Side-chain changes in a minibinder against Protein HRI1

The target is Protein HRI1 from leotiomyceta, or possibly one domain of it.

Target sequence: MASFQLHNASPNQPEIPTPLPKIFTLRTPPSCDAWRKPPSTNDFNAPFLVRTIALSSLRAARVTVTAQWKTKFDQGGLLLVLPPHKKTDDRNHRSQRRWVKTGIEFFEGKPNISTVASDRWSDWSLAPLPEDSARKITIELSREVANHEKTSTLWVHFVDPVSGNKRPLREVAWVFEEENLNGDGECEIGVYSAKPIRDEDDGEKELDVSFEDLIIEEW

Starting binder sequence: MADDMTVESAELSPDSTPEERVLRVVVRHGDESYVVRVKKELDGSGSGADSMPSVLIDDAPDELRFPIALAAKRYLEAHPEAFRAA

This is the structural model for those sequences.
């Protein structure tokens, strides 16, 4: 049962057709995020549209994302969700899902390429958009193959939409570790959007994040 | 160059099951053809129209993999009946 499922949808979200169209939009209410930070921040109330596959089957996912980025932390991109660790420290009883999000995030007055990996806590990195990109990027998650072997690493790449050339942005070394692959190790893969901060001029304004040509490739 | 993909055929694979339908889509680019298997998992309803398929691409150059996948997906968007059981 691997249909795309929409989670945390805004009450104002228009229906997304099935099968998923070439271009579709997540409508994103203010005050939502995916972010985990000590001592107790654990936000995962942002809208996301994902399907479930075996983690071992995931070769790559790619999407083009755009929006009218305006307010600090406006964001959207790819999302990969893993279940909690099966083994947990007894002193830390609440296991939380783990995830990687990557796409565009508005920060310090401009859109940036953003990646967050959240295992126990979130780890955030930013890169500049290419000089001529105003508000749109193509981003890819893929499993590393090295010496003809699939490794534990997830790569994040920026993809030049004209040439198709890929630039590495970030390694997330633990995504495909053996613990995560064992048994019926599943993942959710798709897209997300978030709007942590209300707009200055209209605090109820929602952010429309558009996605084009979402592809999920399996081995 | 990646925009010049043409679907030559799409046939339901004998590997299909009641829970998972597999279409073999042949995509041509120039003088070369590539086989894309598009898998759609069903929820038991039998309609075959309700989920976005995953793709598997046989041997292809890395730079062509997503254009090939897009060509197959766009074809299936225009031909949703291709997943229906006989």
């Amino acid at each position: 049962m691997a249909s795309f499922q929409l989670h945390n949808a805004s009450p104002n979200q228009p229906e997304i057709p099935t099968p998923l169209p070439k271009i579709f939009t997540l409508r994103t209410p203010p005050s939502c995020d995916a972010w985990r930070k000590p001592p107790s921040t654990n936000d995962f109330n942002a809208p996301f549209l994902v399907r479930t596959i075996a983690l071992s089957s995931l070769r790559a996912a790619r999407v083009t994302v755009t929006a009218q980025w305006k307010t600090k932390f406006d964001q959207g991109g790819l999302l990969l969700v893993l279940p909690p660790h099966k083994k947990t420290d007894d002193r830390n009883h609440r296991s939380q899902r783990r995830w990687v999000k990557t796409g565009i995030e508005f920060f310090e007055g401009k859109p940036n390429i953003s990646t967050v990996a959240s295992d126990r806590w979130s780890d955030w990195s930013l890169a500049p958009l290419p000089e001529d990109s105003a508000r749109k990027i193509t981003i890819e998650l893929s499993r590393e193959v090295a010496n003809h072997e699939k490794t534990s690493t997830l790569w994040v790449h920026f993809v030049d939409p004209v040439s198709g050339n890929k630039r590495p942005l970030r390694e997330v070394a633990w995504v495909f570790e053996e613990e995560n692959l064992n048994g019926d190790g599943e993942c959710e893969i798709g897209v997300y959007s978030a709007k942590p901060i209300r707009d200055e001029d209209d605090g109820e304004k929602e952010l429309d994040v558009s996605f084009e040509d979402l592809i999920i490739e399996e081995w | 160059m990646a925009d010049d993909m043409t679907v030559e055929s799409a046939e339901l694979s004998p590997d299909s099951t009641p829970e998972e339908r597999v279409l073999r889509v042949v995509v041509r680019h120039g003088d070369e053809s590539y086989v894309v298997r598009v898998k759609k998992e069903l929820d038991g309803s039998g309609s075959g129209a309700d989920s976005m398929p995953s793709v598997l691409i046989d041997d292809a150059p890395d730079e062509l993999r997503f254009p090939i996948a897009l060509a197959a997906k766009r074809y299936l968007e225009a031909h949703p009946e291709a997943f229906r059981a006989a």

All structures and shifts in binding described here come from computation, not from measurement.

The first mutant makes two changes, K39R and A69S, to the starting binder, which serves as the parent until a mutant improves on it. Predicted affinity falls sharply. In the parent, K39 on strand 3 forms a salt bridge with target E218, and A69 on the helix rests against target I215. The mutant cannot be placed reliably on the target, and neither change can be blamed alone.

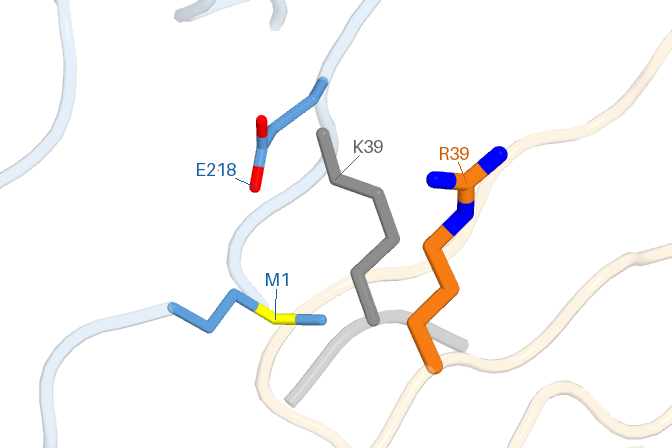
K39R near target M1 and E218, with the old side chain in gray, the new one in orange and target residues in blue. Dashes in these pictures mark polar contacts in a single prediction; the description keeps to bonds found in a majority of the models.

Once M52R is introduced, the modelled interaction weakens greatly. The parent's M52 reaches from a loop to target F4 and L20, whereas the mutant has no dependable binding geometry. These hydrophobic surroundings probably accommodate a charged side chain poorly.

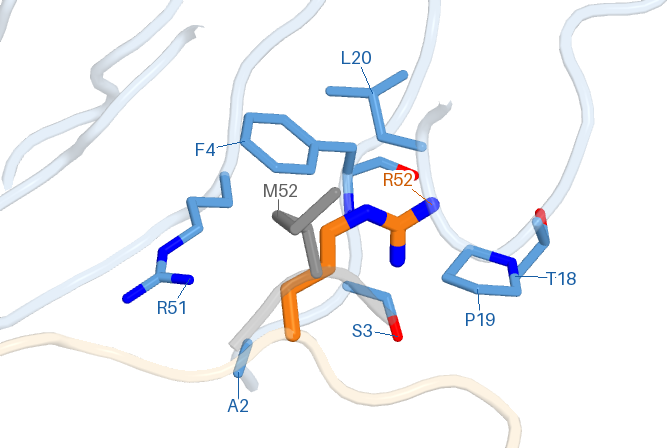
M52R beside target F4, L20 and R51.

The mutant with M52S and S54R is predicted to bind about as well as the parent. S52 loses target L20 but keeps the contact with F4 and the backbone hydrogen bond to R51. On strand 4, R54 exchanges serine's hydrogen bonds to target R51 and E218 for a salt bridge with E218, close to the like charge of R51. Gains and losses may cancel.

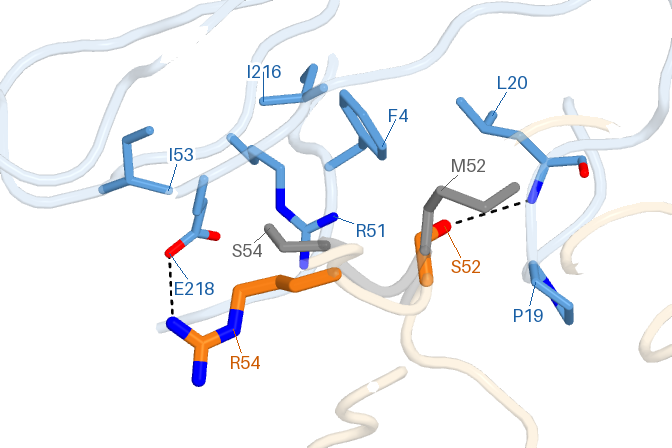
M52S and S54R with target F4, L20, R51 and E218.

With E41L and S54D introduced, computed affinity falls. In the parent, E41 on strand 3 hydrogen-bonds to the backbone of target A2, and S54 bridges target R51 and E218. Leucine's side chain cannot hydrogen-bond, and aspartate may repel E218, but the mutant's placement is too uncertain to confirm either explanation.

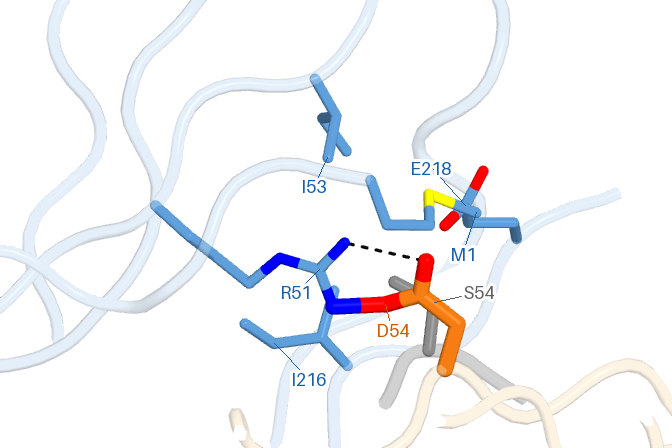
S54D near target R51, I216 and E218.

Once V55S is made, the predicted interaction weakens. The parent's V55, on strand 4, pairs its backbone with target I216 and E218 and lies against E217. No convincing complex emerges with serine, which is more polar and favors strands less, so it may support this pairing poorly.

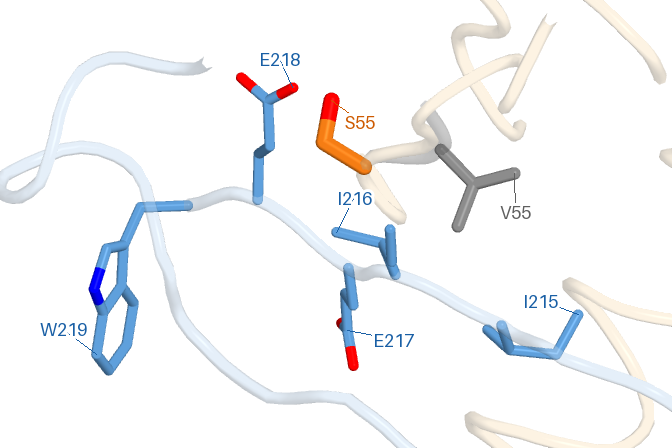
V55S laid onto the parent's pose, alongside target I216, E217 and E218.

Set against the parent, the M52I mutant is expected to bind about equally. Isoleucine retains target L20 and the backbone bond to R51 but no longer reaches F4, and binder L56 loses touch with target W219. The loop evidently tolerates this branched hydrophobic residue without profiting from it.

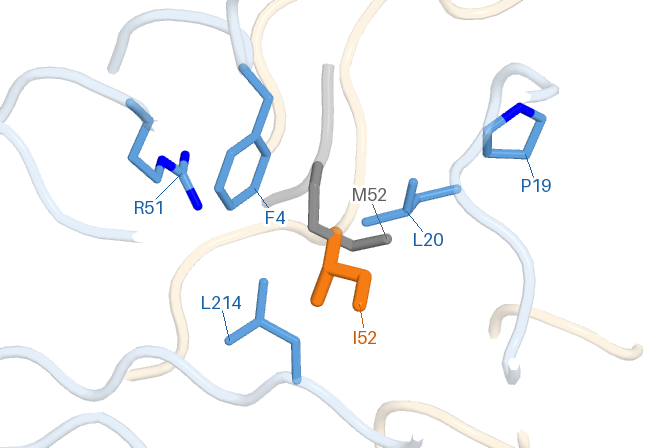
M52I among target F4, L20, R51 and L214.

With A49P and S51H in the same binder loop, predicted affinity holds roughly steady. Position 49 only grazes the target around P19, before and after. Position 51 gives up its contact with target S3 and brushes P19 instead, suggesting that neither side chain contributes much.

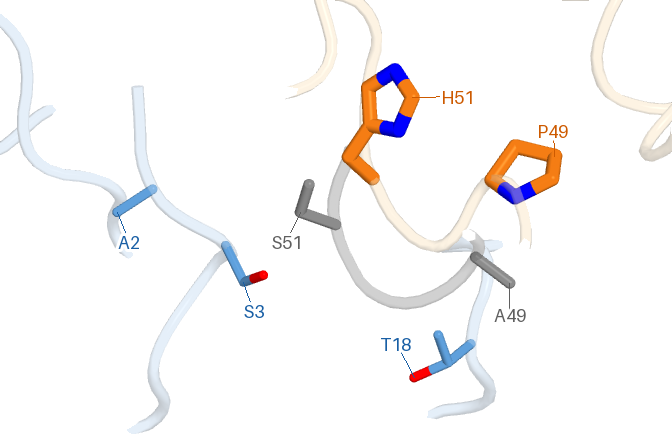
A49P and S51H near target A2, S3 and T18.

Once L56R is introduced on strand 4, the modelled interaction strengthens. Arginine lies against target E218 and W219 as leucine does, and adds a salt bridge to E218 and a hydrogen bond to the W219 backbone. Its positive tip plausibly suits the acidic end of the target chain. Binder S54 and I57 also pick up contacts with target I216 and E217, respectively. This mutant becomes the parent.

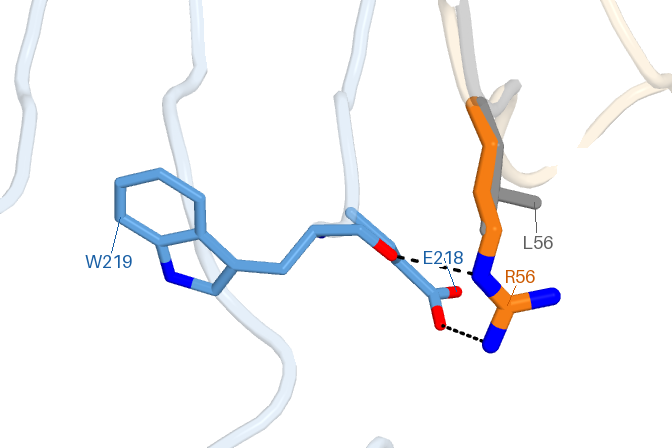
L56R beside target E218 and W219.

Compared with that parent, the mutant carrying M1T and K40Y is predicted to bind more tightly. The binder's N-terminal threonine only skims target V162, and position 40 on strand 3 makes no lasting target contact in either form. Elsewhere, binder K39 pairs with target E218 and binder M52 gains target S3 and L214, while binder I57 leaves target E217. The changed residues' own contacts do not explain the gain. Both changes are carried forward.

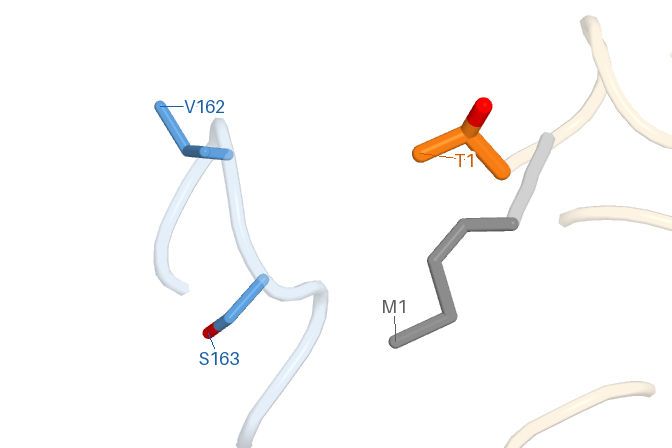
M1T near target V162 and S163.

With M52L introduced, computed affinity rises. Leucine keeps methionine's contacts with target F4, L20 and L214 and adds V50, R51 and I216, while its backbone hydrogen bond moves from target S3 to R51. Since isoleucine brings no gain in the starting binder, the advantage probably lies in leucine's shape as well as its hydrophobicity. L52 is retained.

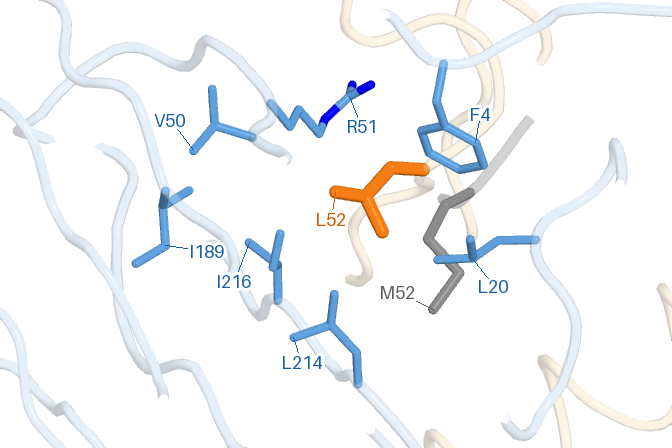
M52L among target F4, L20, V50, R51, L214 and I216.

Once F66L and A69L enter the helix, the predicted interaction weakens greatly. The parent's F66 spans target A60, R62, E140 and I215, but L66 touches just R62 and G164. L69 still meets target I215, yet the binder shifts and its L52 loses target R51 and L214. Removing the broad ring, enlarging its small neighbor, or both may unseat the helix.

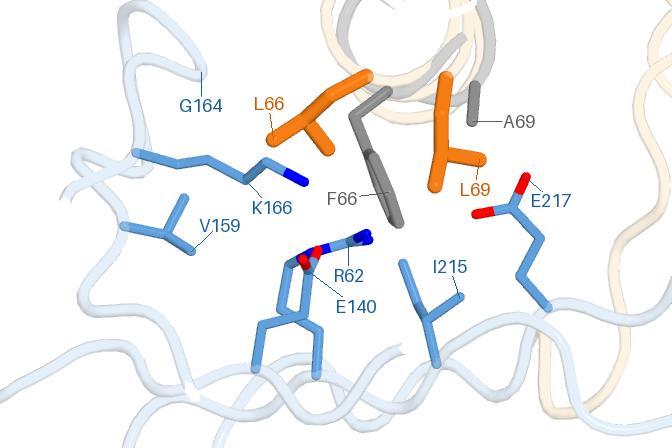
F66L and A69L near target R62, E140, G164 and I215, with the parent laid onto the mutant's pose.

The mutant with K39R alone is expected to bind more tightly than the parent. Like lysine, arginine forms a salt bridge with target E218 despite the nearby positive charge of R51, and it adds a backbone hydrogen bond to R51. Binder L52 trades packing against target R51 for L49, binder K73 bonds to the backbone of target L214, and binder E77 meets target P21. R39 is kept. The first mutant's loss therefore probably reflects A69S or the different background.

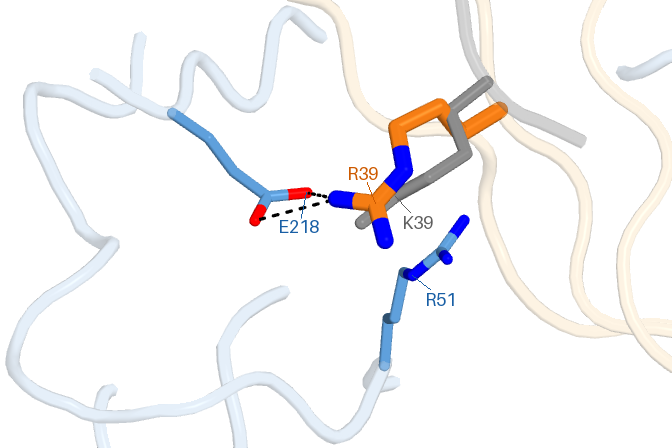
K39R with target R51 and E218.

With K73I in the helix, modelled affinity drops steeply. Isoleucine still touches target I215 but cannot make lysine's hydrogen bond to the L214 backbone. The binder moves, its R39 losing the bond to target R51 and its L52 losing target L49 and V50. The M52L mutant improves despite losing the same lysine bond, so isoleucine's branching close to the helix backbone may be the greater problem.

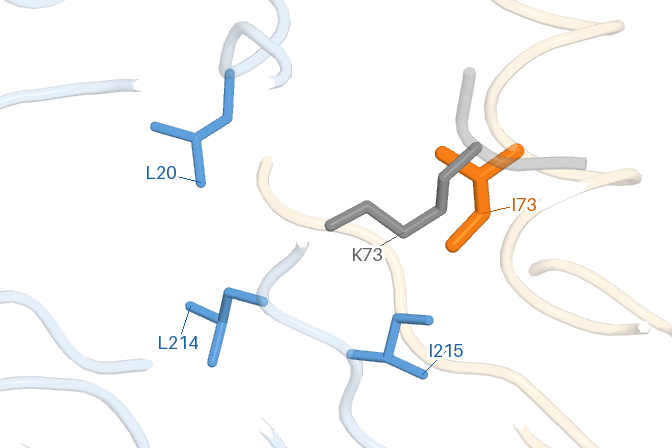
K73I near target L20, L214 and I215.

Once E20R and K73R are introduced, the computed interaction is much weaker. On binder strand 2, E20 forms a salt bridge with target R51, whereas R20 finds no stable partner. R73 preserves the bond to target L214 but loses I215, and the binder again slips, shedding contacts at its R39 and L52. The charge reversal, the bulkier tip at 73, or both could be responsible.

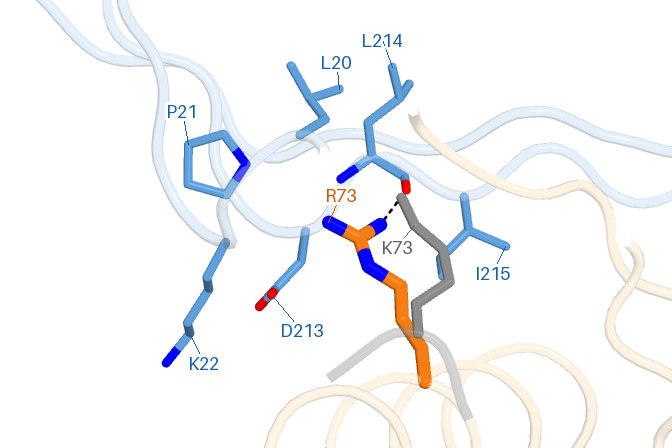
K73R beside target L20, D213, L214 and I215.

Relative to the parent, the mutant with V55L and F83Y is predicted to bind far more weakly. L55 keeps the backbone pairing with target E218 but loses that with I216, along with the E217 contact, and the binder is displaced. Binder loop position 83 has no persistent target contact with either ring. Disturbed strand pairing is the likelier cause, consistent with V55S, although the two changes are not separated.

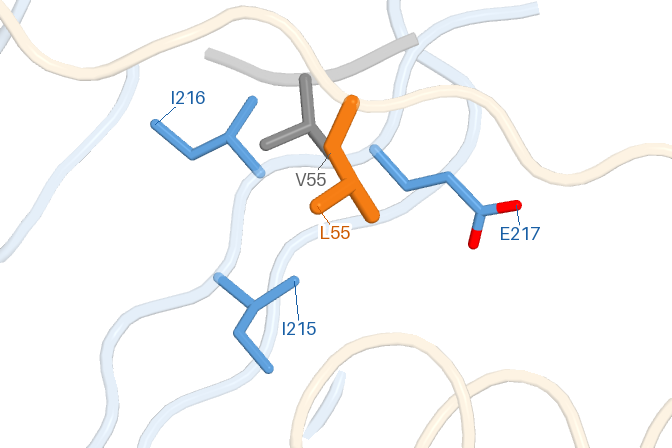
V55L alongside target I215, I216 and E217.

With R56I and K73M introduced, predicted affinity rises. I56 gives up arginine's salt bridge and hydrogen bond and only brushes target E218 and W219. M73 leaves target L214 and I215 to lie against L20, while binder E41 gains contact with target F4 and hydrogen bonds to Q5 and the T52 backbone. Flexible, unbranched methionine may reach a hydrophobic surface that isoleucine at 73 cannot, but neither change can be credited alone. Both pass into the parent.

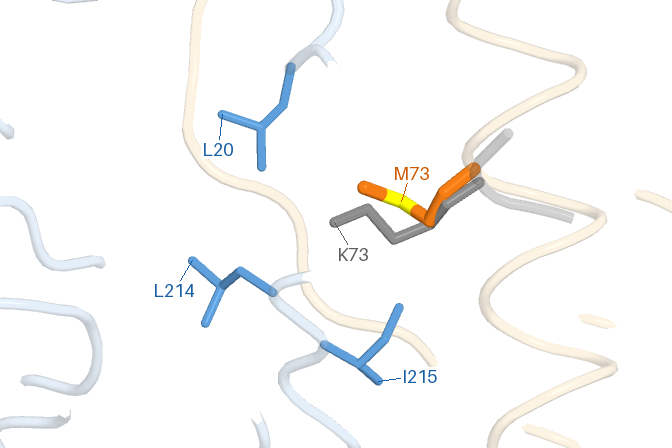
K73M with target L20, L214 and I215.

Once P53Q is made, the modelled interaction weakens sharply. The parent's proline, in the loop before strand 4, rests on target L20. Glutamine instead hydrogen-bonds to target R51, and the binder repositions, its R39 losing the bond to R51 and its E41 losing target F4. Proline's rigidity and nonpolar contact appear to be worth more than the new polar bonds.

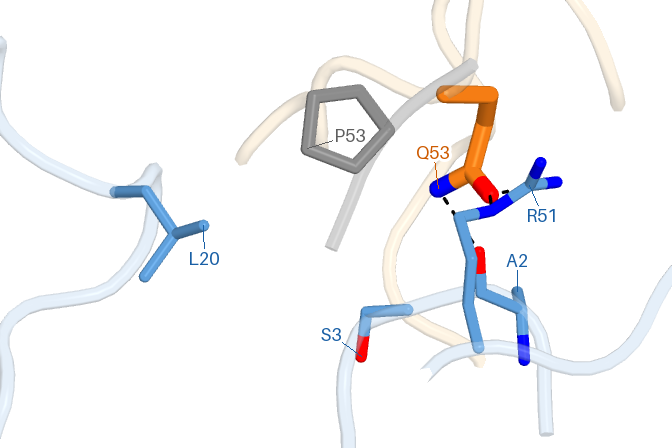
P53Q near target A2, S3, L20 and R51.

The best design overall is thus the mutant that adds R56I and K73M. It differs from the starting binder by M1T, K39R, K40Y, M52L, L56I and K73M, and is predicted to bind far better, in a confidently modelled complex.

Final binder sequence: TADDMTVESAELSPDSTPEERVLRVVVRHGDESYVVRVRYELDGSGSGADSLPSVIIDDAPDELRFPIALAAMRYLEAHPEAFRAA

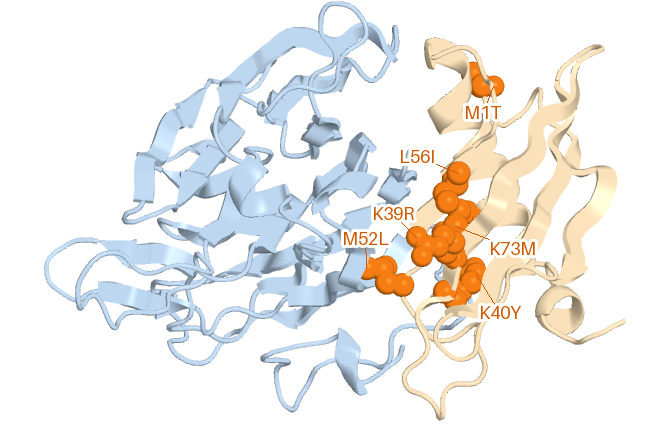
The whole final complex, with the target in pale blue, the binder in pale orange and side chains that differ from the start as orange spheres.

Against this target, the predictions favor a binder strand that pairs with the backbone of target I216 and E218, with valine at binder position 55. In the preceding loop they favor leucine at 52, fitted among target L20, L49, V50, L214 and I216, and proline at 53 against target L20. The oppositely charged target residues R51 and E218 are well served by binder R39 and S54. On the helix, the preferred arrangement has aromatic F66 and small A69 over target I215, with R65 and R74 forming salt bridges to target E217 and D213, although those two arginines are never varied. Arginine at binder position 56 helps on its own but is dispensable when isoleucine there accompanies methionine at 73.

The predictions disfavor arginine at binder position 52, glutamine at 53, serine at 55 and isoleucine at 73. The evidence against V55L, S54D, E41L, E20R, K73R and replacements of F66 or A69 is less direct, because each comes paired with another change. The largest predicted losses all accompany a displaced or uncertain binding position, so a new local contact is best judged by whether the strand, loop and helix stay seated together.